User: How can a small protein grip an exposed β-strand edge, where backbone groups need hydrogen-bond partners amid both oily and polar side chains? The target is Terminal repeat-encoded protein, and the binder is a 91-residue minibinder.

Target: MRMTEHVRYTMDCFMQLGVTFEVSPEAIIVTATDEDVYSIQFRDGIAEVAYRYYGKLKRLGVLQHVSTYTIEETPKMCEEIKEHIQ

Starting binder: GKVRWRVIAEMIIPITKNLEVDFILEEDENGNERLVIIIRARGGDKPARKLFEKLKKLLEKYPEETAKFIVKALRNGDRKALEKFLEEVEQ

Here is the predicted structure of the unmutated complex.
């Protein structure tokens, strides 16, 4: 994952909000529970946010939701993620 | 290691202009099946989260019956069954 302006802005917003995150080669990761995470991938000025639930579903499958945000929407995205995990 | 999954059935059900549910049946190399449900939203996360929590509660309460119903609908191409299912979930 390239350290673009969009990625930096997202990290800065999370730091200001006090949200702990990890950076992987493909994504910014925000852990919600022991098994469930937000994954944020960036391409062409869009942040794609996926929340994956494995919980009690494990062998039955995966439930997730995916939303997209522009760079200008970065504070909104980070605030919505914070609200969900707290 | 690496388990390879392939899509063997898929159906996308629109809810609104900015919200849809993608039902996906996958099979691994050993013949094990799994259900992948993806709620996709544009313009904000809140409608997707609301539907997600309702689906999550249903799947936790009736995991095998719900999964079997959805898998059967996917295998049969029964769009109306999945549309009705989502209408009932949203109540």
């Amino acid at each position: 994952m390239r350290m673009t302006e969009h990625v930096r802005y997202t990290m800065d917003c999370f730091m200001q909000l006090g949200v702990t995150f990890e950076v992987s080669p493909e994504a910014i990761i925000v852990t919600a529970t022991d098994e469930d995470v937000y994954s944020i991938q960036f391409r062409d000025g869009i942040a794609e946010v996926a929340y994956r639930y494995y919980g009690k579903l494990k062998r039955l499958g995966v439930l997730q939701h995916v939303s997209t945000y522009t760079i200008e929407e970065t504070p909104k995205m980070c605030e919505e993620i914070k609200e969900h995990i707290q | 290691g690496k388990v390879r999954w392939r899509v063997i059935a898929e159906m996308i059900i629109p809810i609104t202009k900015n919200l849809e549910v993608d039902f996906i049946l996958e099979e691994d190399e050993n013949g094990n099946e799994r259900l992948v449900i993806i709620i996709r939203a544009r313009g904000g996360d809140k409608p997707a989260r609301k539907l997600f929590e309702k689906l999550k509660k249903l799947l936790e309460k009736y995991p095998e019956e719900t999964a079997k119903f959805i898998v059967k609908a996917l295998r049969n191409g029964d769009r109306k069954a999945l549309e009705k299912f989502l209408e009932e979930v949203e109540q």

Advisor: The binder pairs its third strand with the target's backbone from Leu60 to Val66, and lays its first helix across target Tyr53, Leu63 and His65. All structures and binding effects here are computed predictions, untested by experiment.

User: Binder Glu60, in the first helix, rests against target Tyr53 and hydrogen-bonds to it. What does E60D do?

Advisor: Predicted binding is unchanged. Aspartate keeps both interactions and also meets target Lys56, so a shorter acid seems sufficient. The starting design remains the running best.

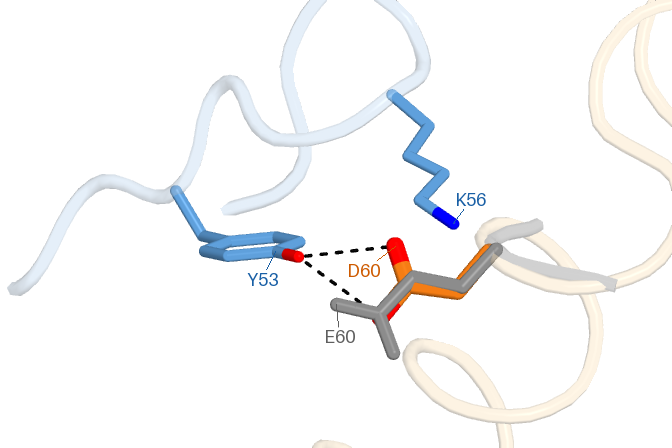
E60D beside target Tyr53 and Lys56, with the old side chain gray, the new one orange and target residues blue. In every panel, a dashed line is a polar contact in that particular model; only those that persist from model to model count as bonds in the text.

User: What about I37R? Binder Ile37 pairs with the backbone of target Val62 and Gln64 and leans on target Leu63.

Advisor: This is predicted to be severely damaging, and no reliable bound arrangement emerges. A long, charged side chain probably suits the nonpolar surface of target Leu63 poorly.

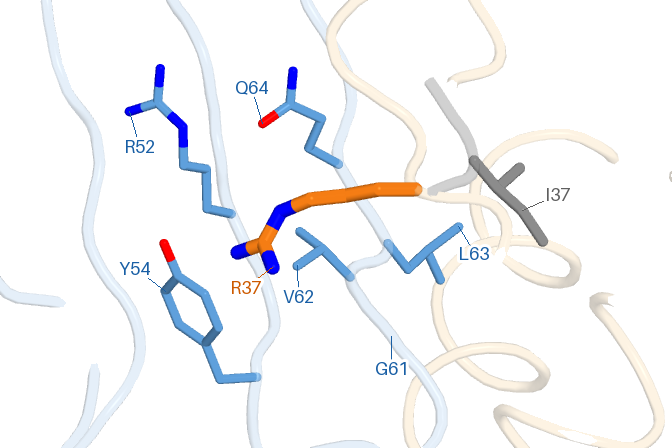
I37R laid onto the earlier design's pose, near target Val62, Leu63 and Gln64.

User: And E53D, where the binder's first helix just grazes target His84?

Advisor: The replacement is predicted to be tolerated, though it is not kept. Aspartate makes no lasting target contact, suggesting that the original touch matters little.

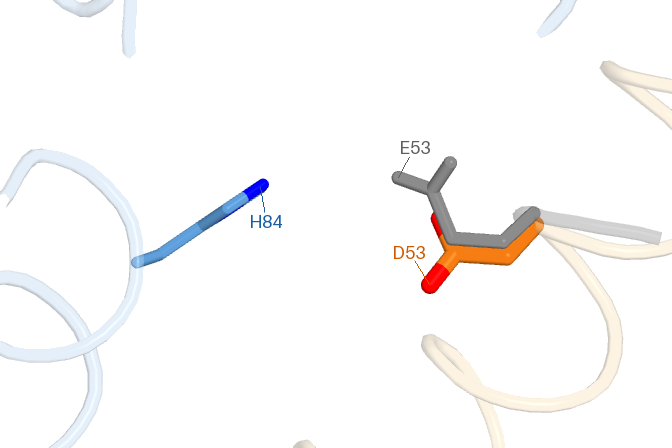
E53D with target His84.

User: Suppose R40K, A41M and E60I come together. Binder Arg40 brushes target Val66, binder Ala41 pairs with that valine's backbone, and binder Glu60 bonds to target Tyr53.

Advisor: Predicted binding is unchanged, and so is the running best. The lysine still brushes target Val66, the methionine adds backbone pairing with target Thr68, and the isoleucine touches target Tyr53 without a hydrogen bond. Pairing shifts around binder Leu35, and binder Leu59 leaves target Leu57. Gains and losses may cancel.

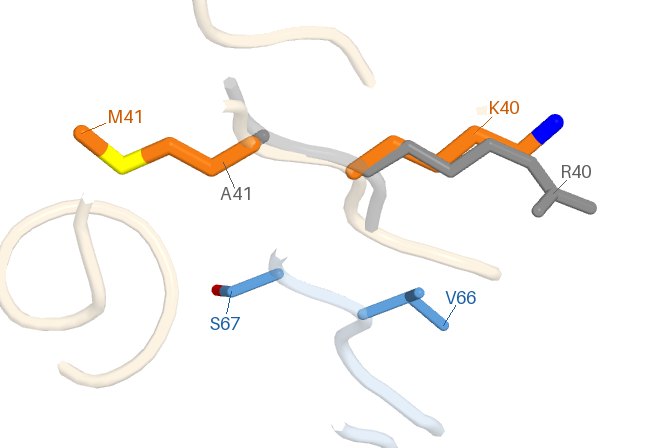
A41M and R40K with target Val66 and Ser67.

User: Binder Leu59, in the first helix, sits against target Leu57. How does L59F fare?

Advisor: It is predicted to be tolerated, without being adopted. The ring meets the same leucine, so this spot apparently has room for a larger nonpolar group.

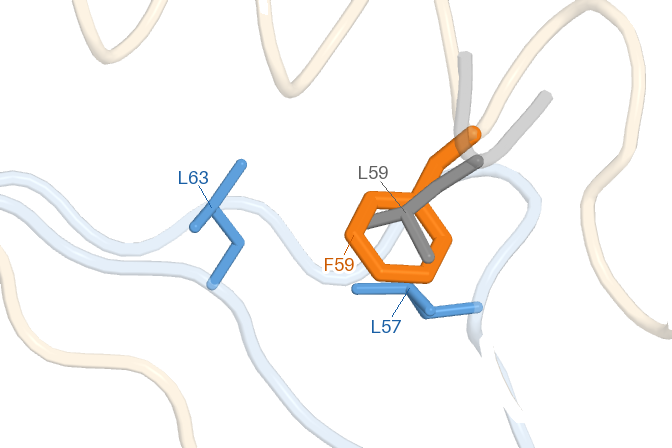
L59F near target Leu57 and Leu63.

User: What of E33L, I37F and P63A together? Binder Glu33 skims target Arg59, binder Ile37 contacts target Leu63, and binder Pro63, in the second helix, touches target Leu60.

Advisor: Predicted binding is reduced, and the variant cannot be placed with confidence. The phenylalanine might crowd the paired strands, or losing proline might alter the helix, but the effects cannot be separated.

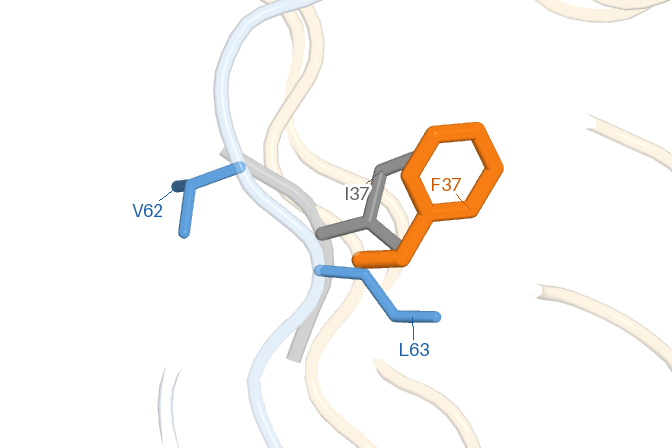
I37F with target Val62 and Leu63.

User: Binder Phe52 reaches from the first helix to target Tyr51, Tyr53, Leu63, Gln64 and His65. What happens with F52Y?

Advisor: This leaves predicted binding unchanged, and phenylalanine stays. Tyrosine preserves those contacts and hydrogen-bonds to the backbone of target Tyr53, which may only repay the cost of stripping water from its hydroxyl.

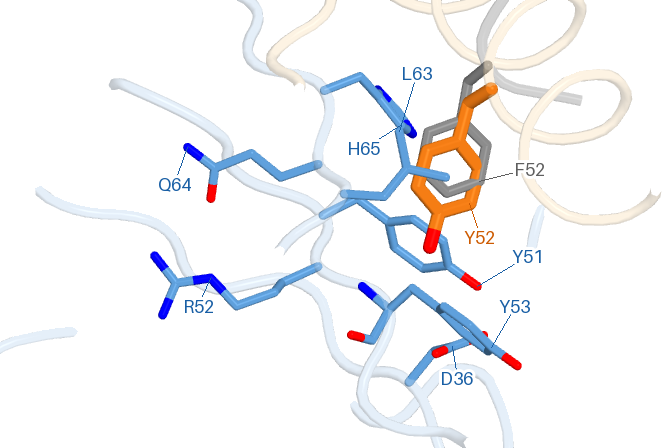
F52Y among target Tyr51, Tyr53, Leu63, Gln64 and His65.

User: And R49Q? Binder Arg49, on the same helix, lies against target His65 and His84 and bonds to the backbone of target Glu80.

Advisor: Glutamine is predicted to be tolerated but is not carried forward. It only skims target Tyr38 and His65, while binder Glu53 gains a hydrogen bond to target His84. The arginine's contacts appear dispensable.

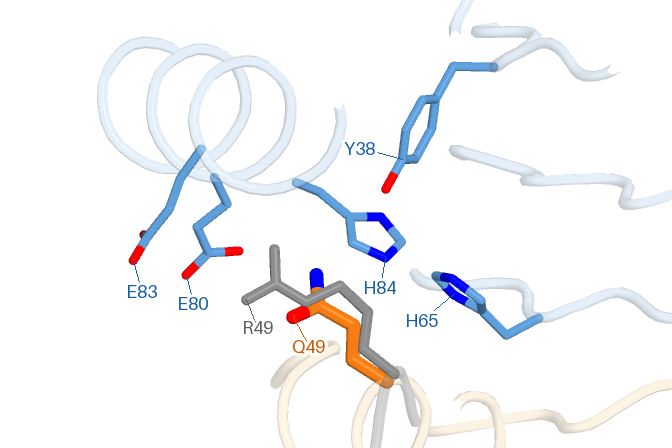
R49Q with target Tyr38, His65, Glu80 and His84.

User: Binder Ala67, in the second helix, has no persistent target contact. What does A67K do?

Advisor: It is predicted to be damaging, leaving the binder's placement uncertain. The contacts do not explain this, though a long, charged side chain could disturb the binder's own packing.

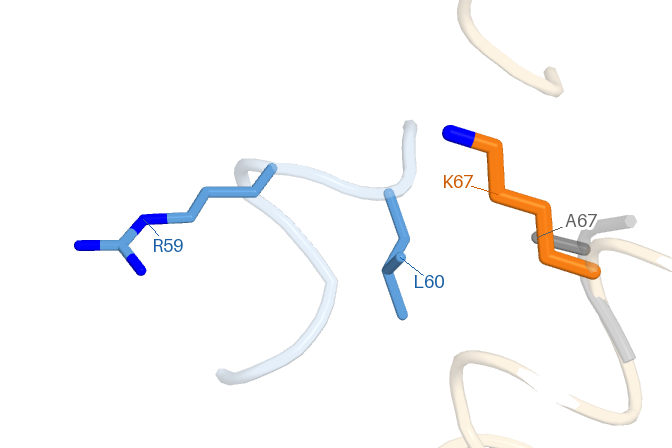
A67K near target Arg59 and Leu60.

User: Consider I39R, R42N and E60M. Binder Ile39 pairs with target Gln64 and Val66 and covers target His65, binder Arg42 grazes target Thr68, and binder Glu60 bonds to target Tyr53.

Advisor: Predicted binding is sharply reduced, with no dependable complex to inspect. Arginine in the middle of the paired strand is a plausible cause, but this variant does not isolate it.

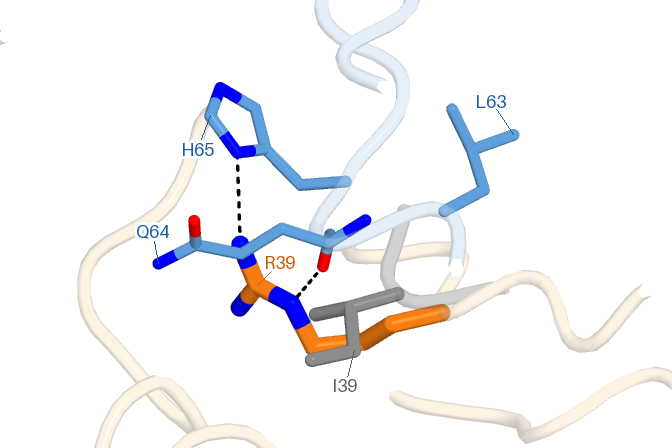
I39R with target Leu63, Gln64 and His65.

User: What if I39R comes with R49M and A67E? Binder Ile39 and Arg49 both touch target His65, while binder Ala67 lacks a regular target partner.

Advisor: The combination is predicted to be damaging, and its bound position is unresolved. Suspicion again falls on binder Arg39, although a charge at binder position 67 could also contribute.

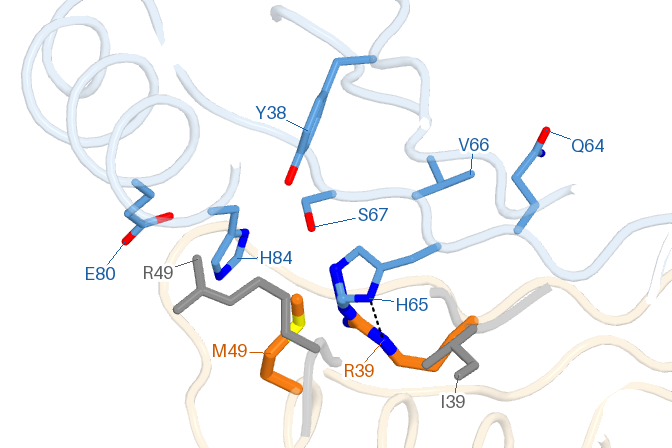
R49M and I39R near target Gln64, His65, Glu80 and His84.

User: How about R49T, L55Q and E60V, all in the first helix? Binder Arg49 meets target His65, Glu80 and His84, binder Leu55 meets target Leu63, and binder Glu60 meets target Tyr53.

Advisor: Together they reduce predicted binding, and no trustworthy arrangement results. Binder positions 49 and 60 accept other replacements, so polar glutamine beside target Leu63 is the likeliest, though unproven, cause. The running best is still the starting design.

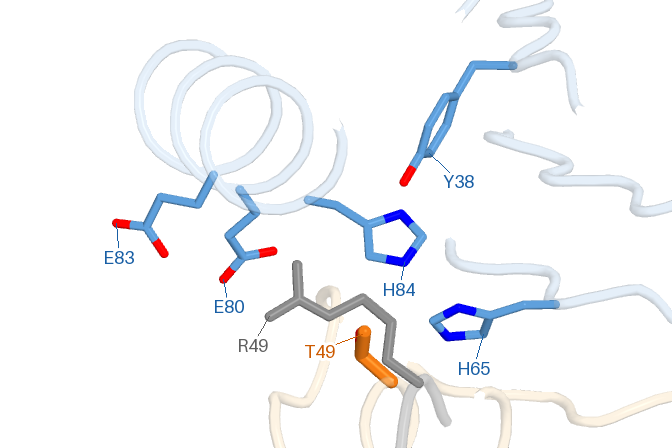
R49T with target His65, Glu80 and His84.

User: Binder Gly44, in the loop after the pairing strand, lightly touches target Ser67, Tyr69 and Lys76. What does G44S bring?

Advisor: Predicted binding is greatly improved, making this variant the running best. Serine hydrogen-bonds to target Glu80, binder Lys46 settles against that same glutamate, and binder Ala41 gains a hydrogen bond to target Thr68. The hydroxyl probably anchors the loop to the target's helix, and replacing glycine may also limit its flexibility.

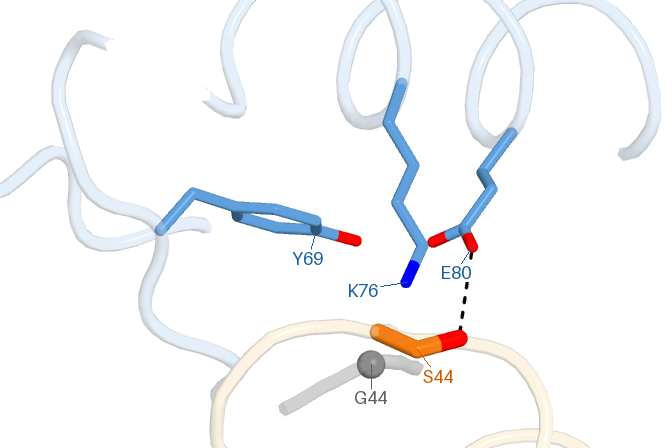
G44S with target Tyr69, Lys76 and Glu80.

User: On that background, what does F52L do? The binder's ring spans target Tyr51, Tyr53, Leu63, Gln64 and His65.

Advisor: Leucine is predicted to be highly damaging and is not kept. It still reaches target Tyr51, Leu63 and His65 but loses Tyr53 and Gln64. Given the result with tyrosine, a broad aromatic ring seems to fill this surface better than a smaller, branched group.

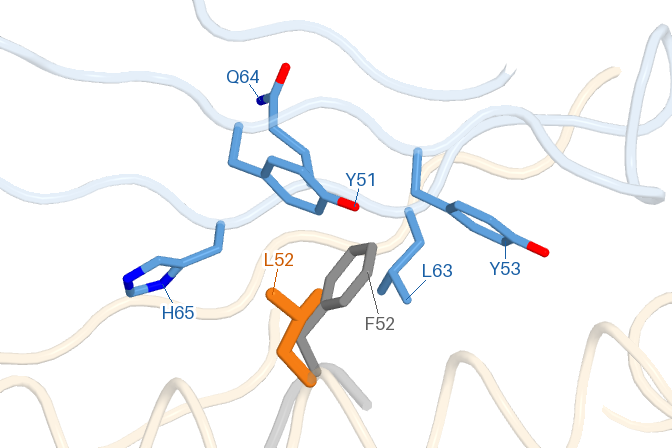
F52L among target Tyr51, Tyr53, Leu63, Gln64 and His65.

User: And A41W? In the running best, binder Ala41 pairs with the backbone of target Val66 and Thr68.

Advisor: Predicted binding is greatly reduced, so alanine stays. Tryptophan holds target Val66 but loses Thr68. Binder Gly43 also loses its bonds to target Thr68 and Lys76, and binder Asp45 its bond to target His65. Since methionine fits in an earlier combination, the rigid bulk of the indole is probably what displaces the loop.

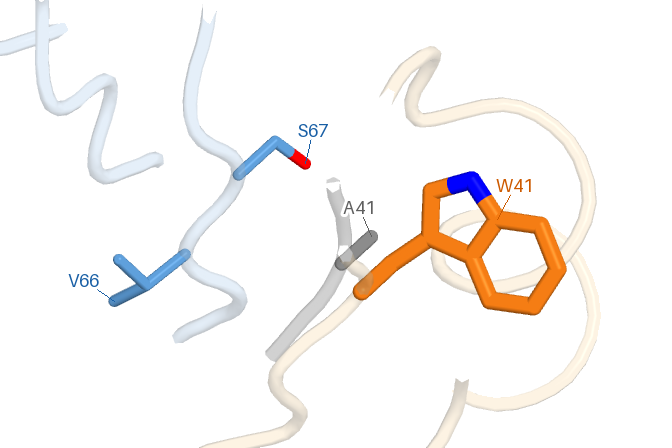
A41W with target Val66 and Ser67.

User: What about L35V, I39T and R49E? Binder Leu35 pairs with target Leu60 and Val62, binder Ile39 lies against target His65, and binder Arg49 contacts target Glu80 and His84.

Advisor: The set is predicted to be advantageous and becomes the running best. Valine and threonine preserve the strand pairing, threonine hydrogen-bonds to target His65, and glutamate has no stable target contact. Binder Leu59 gains target Leu63, and binder Pro63 gains target Lys56 and Leu57, while some hydrogen bonds around the binder's loop disappear. Threonine may help by combining a strand-friendly branched shape with a hydroxyl for histidine, but no single replacement can take the credit.

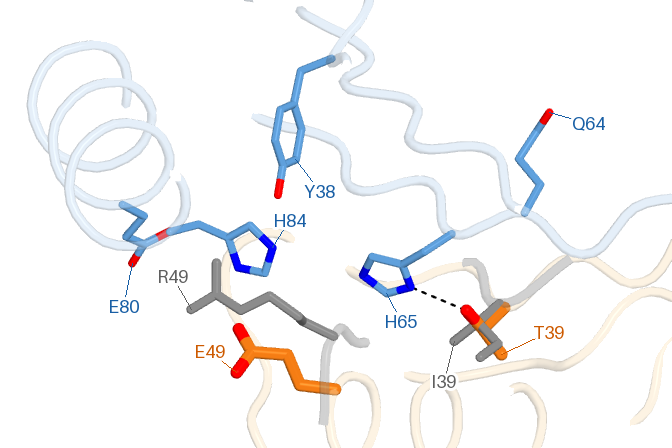
I39T and R49E near target Gln64, His65, Glu80 and His84.

User: Which design is best overall, and what does this target want?

Advisor: The best carries L35V, I39T, G44S and R49E, and its predicted binding is greatly improved over the start.

Final binder: GKVRWRVIAEMIIPITKNLEVDFILEEDENGNERVVIITRARGSDKPAEKLFEKLKKLLEKYPEETAKFIVKALRNGDRKALEKFLEEVEQ

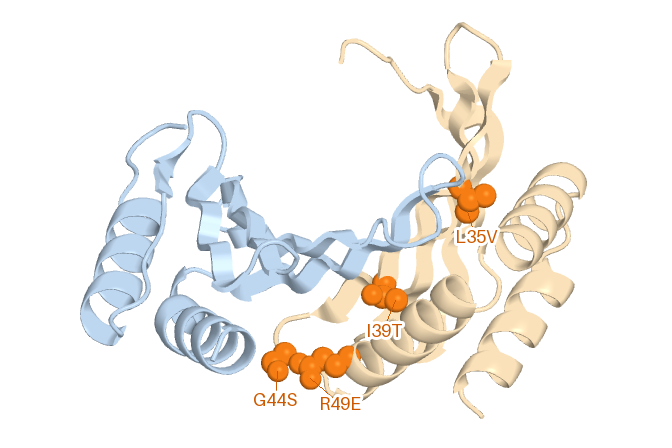
The whole final complex, with the target pale blue, the binder pale orange and side chains that differ from the start as orange spheres.

The predictions favor a binder strand that pairs with the target's edge through positions 35, 37, 39 and 41, with isoleucine at 37, a compact branched residue such as threonine at 39, and alanine at 41. They favor an aromatic ring at binder position 52, nonpolar side chains at 55 and 59 facing target Leu63 and Leu57, and, as the clearest single gain, serine at binder position 44 reaching target Glu80.

Binder positions 49, 53 and 60 appear more permissive. The predictions argue against arginine at binder position 37, tryptophan at 41, leucine at 52 and lysine at 67. Less certainly, because they appear only in combinations, arginine at 39 and glutamine at 55 are also disfavored.